# Refining a minibinder against a Pseudomonas histidine kinase

The starting design is an 88-residue minibinder that rests three helices against a Pseudomonas histidine kinase, possibly a single domain of it.

Target sequence: MKTQKIPAIIDNQKTEVTVKYDTSKLIMVFSEADNFKTIYEGIDMYVCLAKIRADFPHITFLCKGAKINVKPSRMASQMSAGLVAYEMTLGRQASNEDLVHLFDYEEENLTSNPQEQIDFFKKWLESLRAQDYEKFN

Starting binder: MDKDLELYLKFYKKAVKQYKEAKENGEDFYFEFDEDDDDYDELIELYFDSGGNSFSILEKHLKVNPDPTDEEILELIKESFEEFKKLL

Folding the sequences together gives this model.
């Protein structure tokens, strides 16, 4: 099991939290304050982190995995266990230059509600279809 | 055949067809979703995957072989997986 420290904000104070994760078993372990730990399961580490964030909405996780416009593709989910994801910009197709790491530091456009990330993804898809023809390279 | 590979094959075949139609009409290629497709939600997720190397590899192949067989498309899919793996 790997250990990852994540910068966080709790009660308007910067702090640090710790997750442990296993990409083979597809689990992430987290507890806020003590030795009692909850095991979170998902199809990848992005989903495991999303479940943690949903259970602890009072914690702001300062990482790319908590950013509203960050989501792994199916290939990124399967091949990296969600440790690599795309940062999306409305009206622009994702490219290799938009790849970020799940735990990379981020302090802007964060959400504690994983549904907002799903809703943004749907908006992003619509933004590619509705405005203009764009040539794919 | 693995179910994931079947979905990738279906997606790529739609992309090949739409690329050829766009070229014949003198238009820019634009991937068009069919909301009536039983696999619509899955195909949307595979479109997201296309943002990396997948369309670059497909377009390069179509310039020299505009009517690939299913086996040739499966090879392109495997190539796109190997290219993505290099980014990890």
């Amino acid at each position: 099991m790997k250990t990852q420290k994540i910068p966080a904000i709790i009660d308007n104070q910067k702090t640090e939290v710790t997750v442990k994760y296993d990409t083979s078993k597809l689990i992430m372990v987290f507890s806020e304050a003590d030795n009692f730990k909850t095991i979170y399961e998902g199809i990848d580490m992005y989903v495991c982190l999303a479940k943690i964030r949903a259970d602890f909405p009072h914690i702001t996780f300062l990482c790319k995995g908590a950013k509203i416009n960050v989501k792994p593709s199916r290939m990124a989910s399967q091949m990296s266990a969600g440790l690599v994801a795309y940062e999306m910009t409305l009206g622009r197709q994702a490219s290799n230059e938009d790849l970020v790491h799940l735990f990379d530091y981020e302090e802007e456009n964060l959400t504690s509600n994983p549904q907002e990330q799903i809703d943004f993804f749907k908006k992003w898809l619509e933004s590619l279809r509705a405005q203009d023809y764009e040539k794919f390279n | 055949m693995d179910k994931d590979l079947e979905l990738y094959l279906k997606f790529y075949k739609k992309a090949v067809k739409q690329y050829k139609e766009a070229k014949e009409n003198g238009e820019d290629f634009y991937f068009e979703f069919d909301e009536d497709d039983d696999d619509y939600d899955e195909l949307i997720e595979l479109y997201f995957d296309s943002g990396g190397n997948s369309f670059s590899i497909l377009e390069k192949h179509l310039k020299v072989n505009p009517d690939p067989t299913d086996e040739e498309i499966l090879e392109l899919i495997k190539e796109s997986f190997e290219e993505f793996k290099k980014l990890l």

On helix 1, Asp4 forms a salt bridge with target Arg74. Helix 2 sets Phe48 among target residues including Tyr86, Phe121 and Trp124. Helix 3 and the tail cover target Met75 and Met79 with mostly nonpolar side chains.

All structures and effects here are computed rather than measured, with outcomes drawn from comparing predicted interfaces. Each variant edits the best binder so far, called the incumbent, and is judged against it.

## The binder's two ends

Tyr30 to Phe with Leu88 to Gln is predicted to impair binding greatly. Loop residue Tyr30 has no lasting contact, whereas the terminal Leu88 lies against target Met79, Ser80 and Val84. A polar amide may suit that patch poorly, but the variant cannot be placed reliably, so its contacts are unknown.

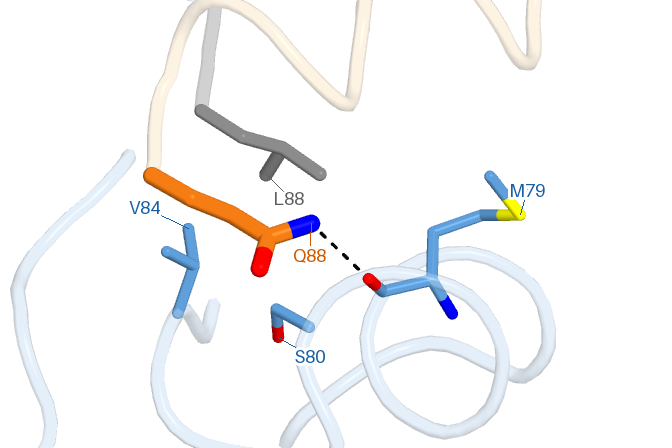
Leu88 to Gln near target Met79, Ser80 and Val84, with the old side chain gray, the new one orange and target residues blue. In every panel, a dashed line is a polar contact in that particular model; the text goes by what most predictions agree on, which may be fewer bonds.

Asp4 to Phe with Phe84 to Leu gives a large predicted loss. The first edit removes the charge that pairs with target Arg74, and the second removes a ring touching target Met75, Ala76 and Met79. Either could matter, and the variant's placement is again uncertain.

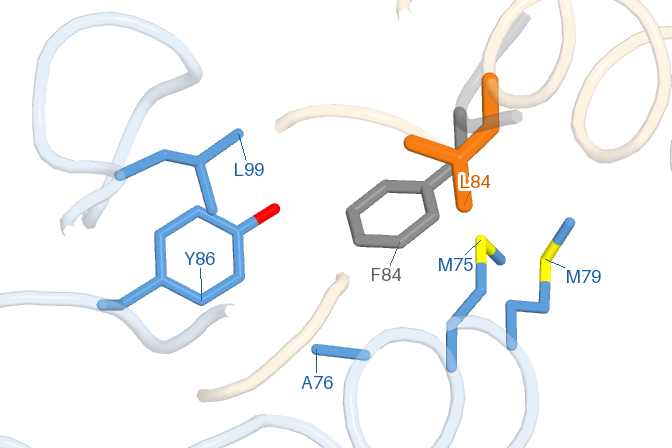
Phe84 to Leu, overlaid on the earlier pose, near target Met75, Ala76 and Met79.

## Helix 2 and its surroundings

Phe48 to Tyr with Phe81 to Met is predicted to improve binding and becomes the incumbent. The binder shifts: Tyr48 lies along target Leu125, Leu128 and Arg129 and hydrogen-bonds to target Asp132, plausibly suiting a nonpolar surface with a polar edge. On helix 3, flexible Met81 reaches target Met79 as well as Met75. Neither edit can be credited alone.

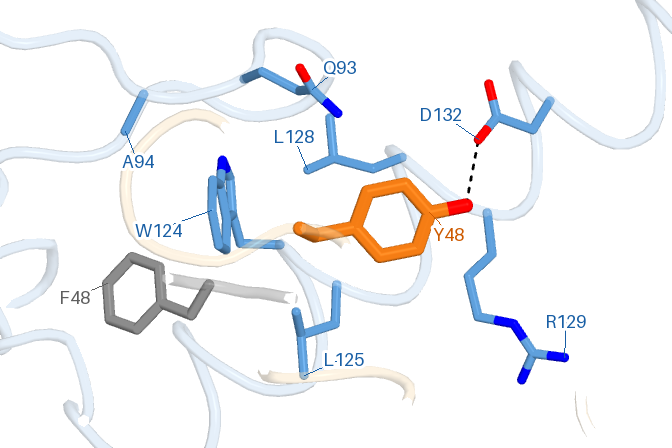
Phe48 to Tyr near target Leu125, Leu128, Arg129 and Asp132.

Tyr30 to Lys with Asp49 to Thr is computed to be favorable, and both edits carry forward. Position 30 touches target Phe136 before and after. Asp49 meets target Ser73 and hydrogen-bonds to the backbone of target Arg74; Thr49 trades that bond for contact with target Phe121 and Trp124. Its methyl group may suit those rings better than a carboxylate does.

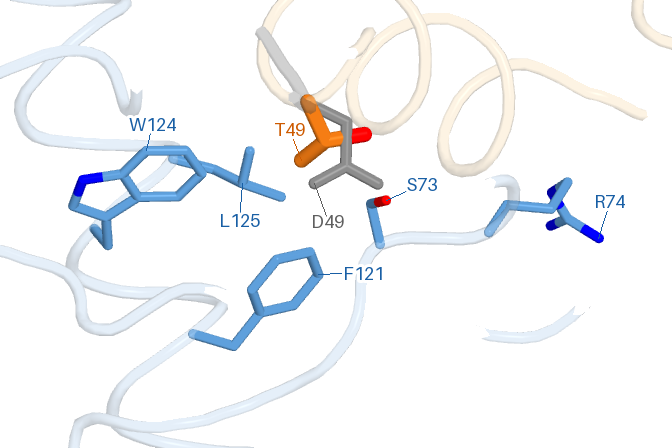
Asp49 to Thr near target Ser73, Phe121 and Trp124.

Ile44 to Glu with Tyr48 to Phe makes a much poorer predicted binder. Glu44 replaces packing against target Arg129 with a salt bridge, Phe48 loses the hydrogen bond to target Asp132, and binder Thr49 leaves target Phe121. A new charge pair does not guarantee a gain, perhaps because charged groups must shed water to meet.

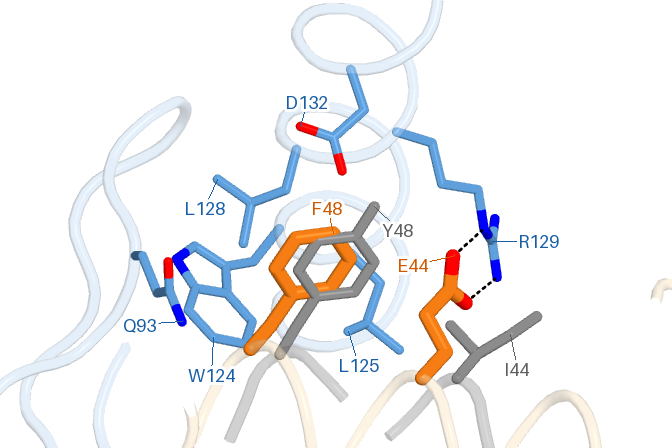
Tyr48 to Phe and Ile44 to Glu near target Leu125, Arg129 and Asp132.

Ile44 to Leu with Phe84 to Val is computed to be strongly unfavorable. Leu44 still meets target Arg129, but the small valine no longer reaches target Ala76, and binder Leu87 and Leu88 each lose a contact. Looser packing around helix 3 is a possible cause.

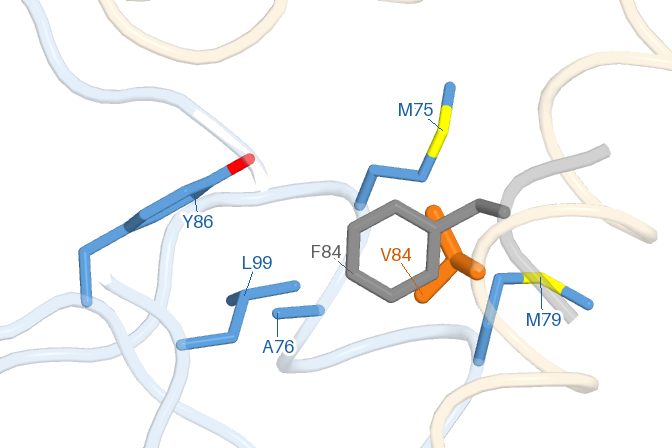
Phe84 to Val near target Met75, Ala76 and Met79.

## Helices 1 and 2, from target Arg74 to Asp132

Tyr8 to Gln with Glu45 to Thr brings a large predicted loss. On helix 1, Tyr8 hydrogen-bonds to target Gln78 and the backbone of target Met75, while Gln8 only grazes that methionine. Thr45 stays against target Phe121 but cannot keep the salt bridge to target Arg74. Both changes may contribute.

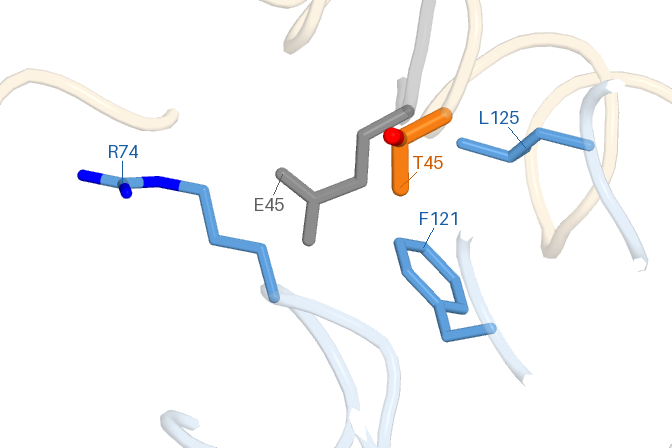
Glu45 to Thr near target Arg74, Phe121 and Leu125.

Tyr8 to Lys with Ile44 to Val is predicted to impair binding. Lys8 gives up the tyrosine's hydrogen bonds and hardly reaches the target. Val44 still touches target Arg129, though with one carbon fewer to offer. The two effects cannot be separated.

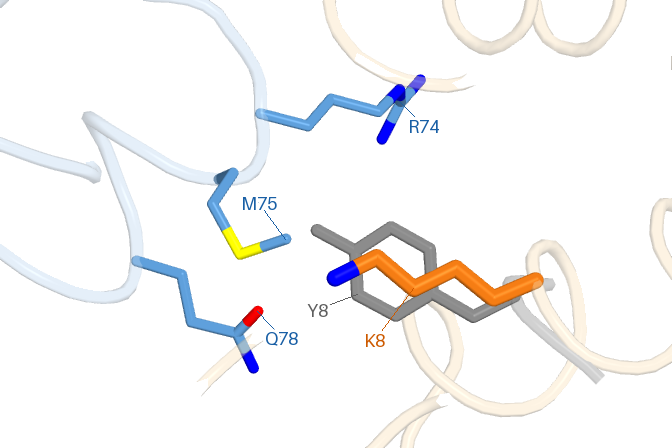
Tyr8 to Lys near target Arg74, Met75 and Gln78.

Asp4 to Glu with Tyr48 to Arg yields a far poorer predicted binder. Glu4 preserves the polar links to target Arg74 and Gln78. Arg48 pairs with target Asp132, but binder positions 40, 44 and 48 all lose contact with target Arg129, suggesting that an added positive charge unsettles this region.

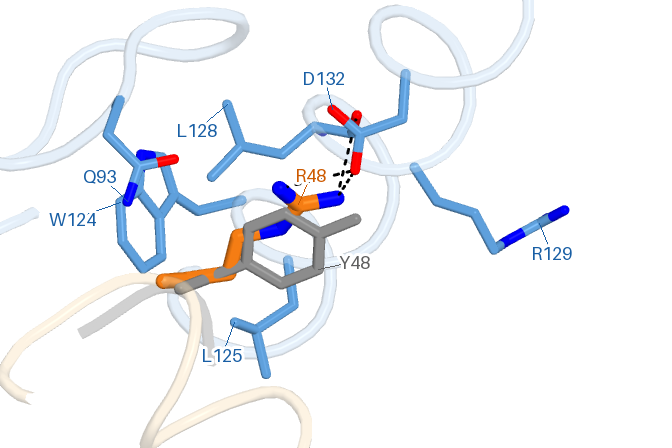
Tyr48 to Arg near target Leu128, Arg129 and Asp132.

Asp4 to Phe with Tyr48 to Phe leaves predicted binding about the same, so the incumbent stays. Phe4 exchanges polar bonds for packing against target Arg74, Met75 and Gln78, while Phe48 keeps target Leu125, Leu128 and Arg129. Neither the position 4 salt bridge nor the position 48 hydroxyl appears essential. This casts suspicion on their earlier partners, binder Leu84 and Glu44, although the present edits could offset each other.

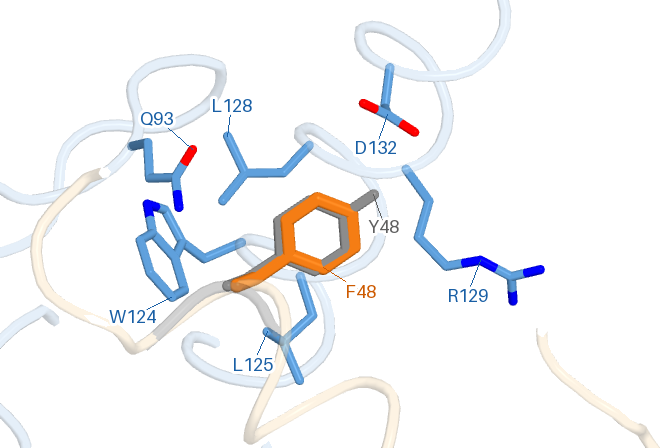
Tyr48 to Phe near target Leu125, Leu128 and Arg129.

Tyr48 to Val with Leu87 to Asn is predicted to impair binding severely. Val48 touches target Trp124 and Leu128 but misses target Leu125, Arg129 and Asp132. On helix 3, Asn87 remains against target Asn96 and Leu99, now as a polar group. Reduced nonpolar coverage at either site could explain the result.

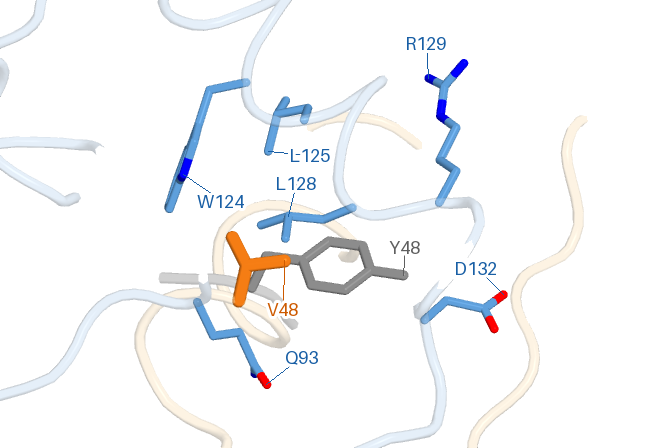
Tyr48 to Val near target Trp124, Leu125 and Leu128.

Tyr8 to Arg with Ser50 to Asp gives a predicted gain and becomes the incumbent. Arg8 only brushes the target, forfeiting the tyrosine's hydrogen bonds. Ser50 has no stable contact by this stage, whereas Asp50 hydrogen-bonds to target Ser73 and the backbone of target Met75. A carboxylate is a good acceptor for hydroxyl and backbone NH groups, which may help, but neither edit is tested alone.

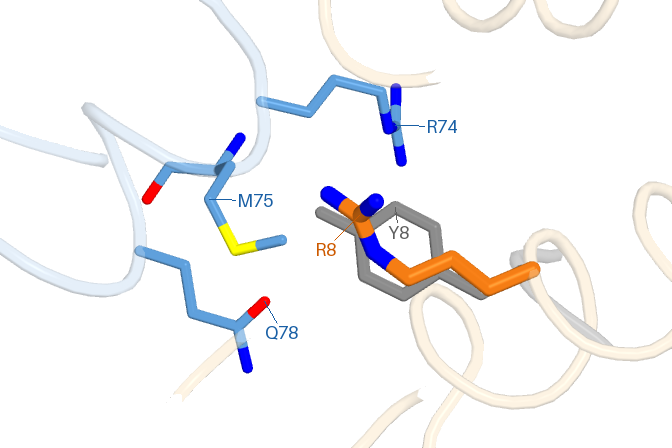
Tyr8 to Arg near target Arg74, Met75 and Gln78.

## Helix 3, the tail and other sites

Asp4 to Glu with Met81 to Phe is computed to be roughly neutral and is not kept. Either acid pairs with target Arg74. Phe81 retains target Met75 and Met79 and adds target Gln78, so this site seems to accept either large nonpolar side chain.

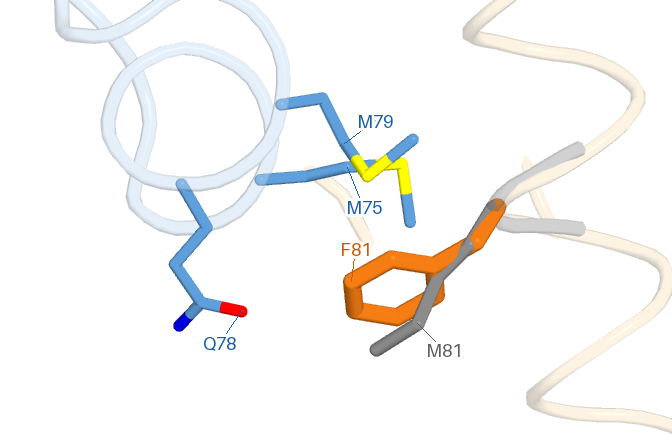
Met81 to Phe near target Met75, Gln78 and Met79.

Ile44 to Lys with Leu88 to Ile is computed to be unfavorable. Ile88 keeps the leucine's partners, but Lys44 puts a positive charge beside target Arg129, and binder Tyr48 loses packing against target Arg129 and Asp132. Repulsion is a plausible cause.

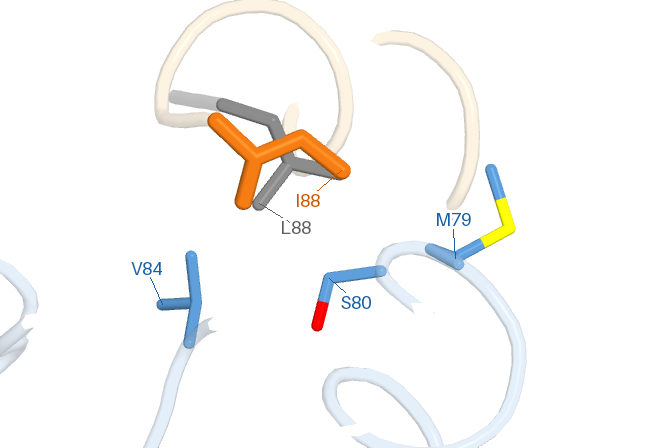
Leu88 to Ile near target Met79, Ser80 and Val84.

Gly52 to Ile with Leu88 to Ile makes little predicted difference, and the incumbent stands. Ile52 gives helix 2 a contact with target Gln93 that glycine lacks, without evident benefit. Ile88 again covers the same patch as leucine.

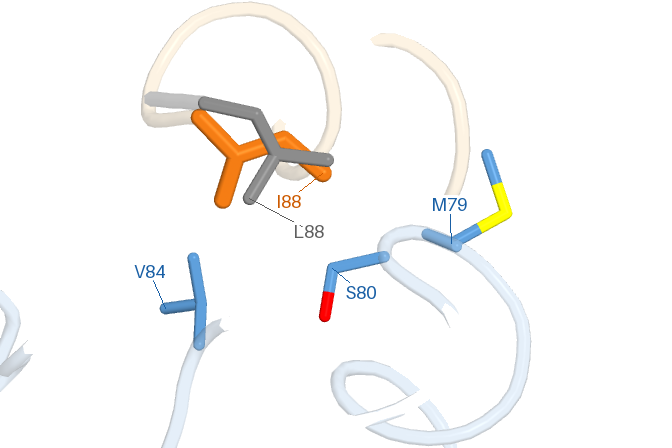
Leu88 to Ile beside target Met79, Ser80 and Val84.

Leu43 to Ile with Leu88 to Ile is a comparable predicted binder and is not adopted. Position 43, on helix 2, makes no persistent target contact in either form, and the tail's contacts hold. Ile88 thus looks tolerated, which points to Lys44 in the earlier loss.

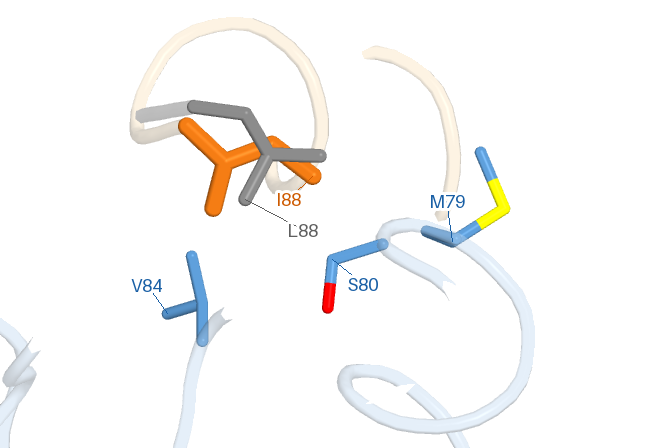
Leu88 to Ile with target Met79, Ser80 and Val84.

Phe84 to Leu with Lys85 to Ile produces a large predicted loss. Phe84 spans target Met75, Ala76, Met79 and Leu99, while leucine reaches only the first two. Ile85 maintains the lysine's contact with target Met79, but binder Leu88 loses its own. A smaller residue at position 84 again seems to loosen the surrounding packing.

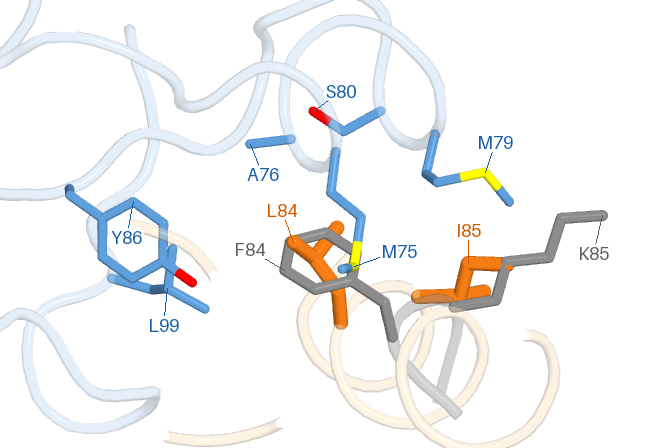
Phe84 to Leu and Lys85 to Ile near target Met75, Ala76, Met79 and Leu99.

## The whole interface

The best design carries Tyr8 to Arg, Tyr30 to Lys, Phe48 to Tyr, Asp49 to Thr, Ser50 to Asp and Phe81 to Met. It is a far better predicted binder than the start, with a confidently modelled interface.

Final binder: MDKDLELRLKFYKKAVKQYKEAKENGEDFKFEFDEDDDDYDELIELYYTDGGNSFSILEKHLKVNPDPTDEEILELIKESMEEFKKLL

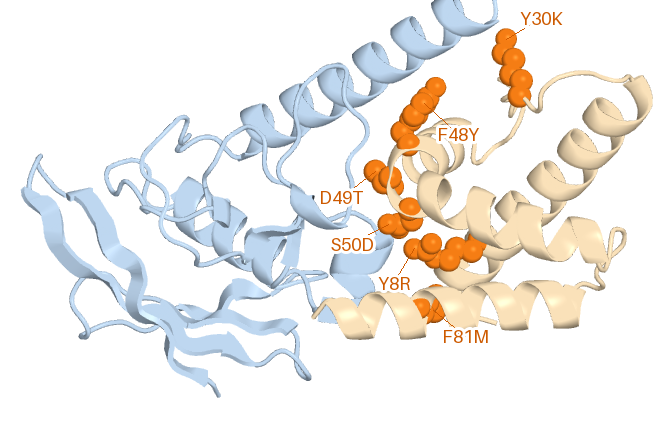
The final complex, with the target pale blue, the binder pale orange and side chains that differ from the start as orange spheres.

On helix 2, the predictions favor an aromatic ring at position 48 along target Leu125 and Leu128, threonine at 49 against target Phe121 and Trp124, and aspartate at 50 facing target Ser73 and the Met75 backbone. They also favor keeping Ile44 beside target Arg129 and Glu45 beside target Arg74. Over the target's methionine patch, they favor Phe84, supported by methionine or phenylalanine at 81, leucine at 87 and leucine or isoleucine at 88. Binder position 4 appears more permissive.

Because the edits come in pairs, single-position lessons remain inferences. With that caution, the predictions argue against charge at binder positions 44 or 48, smaller side chains at 48 or 84, and polar replacements at 87 or 88.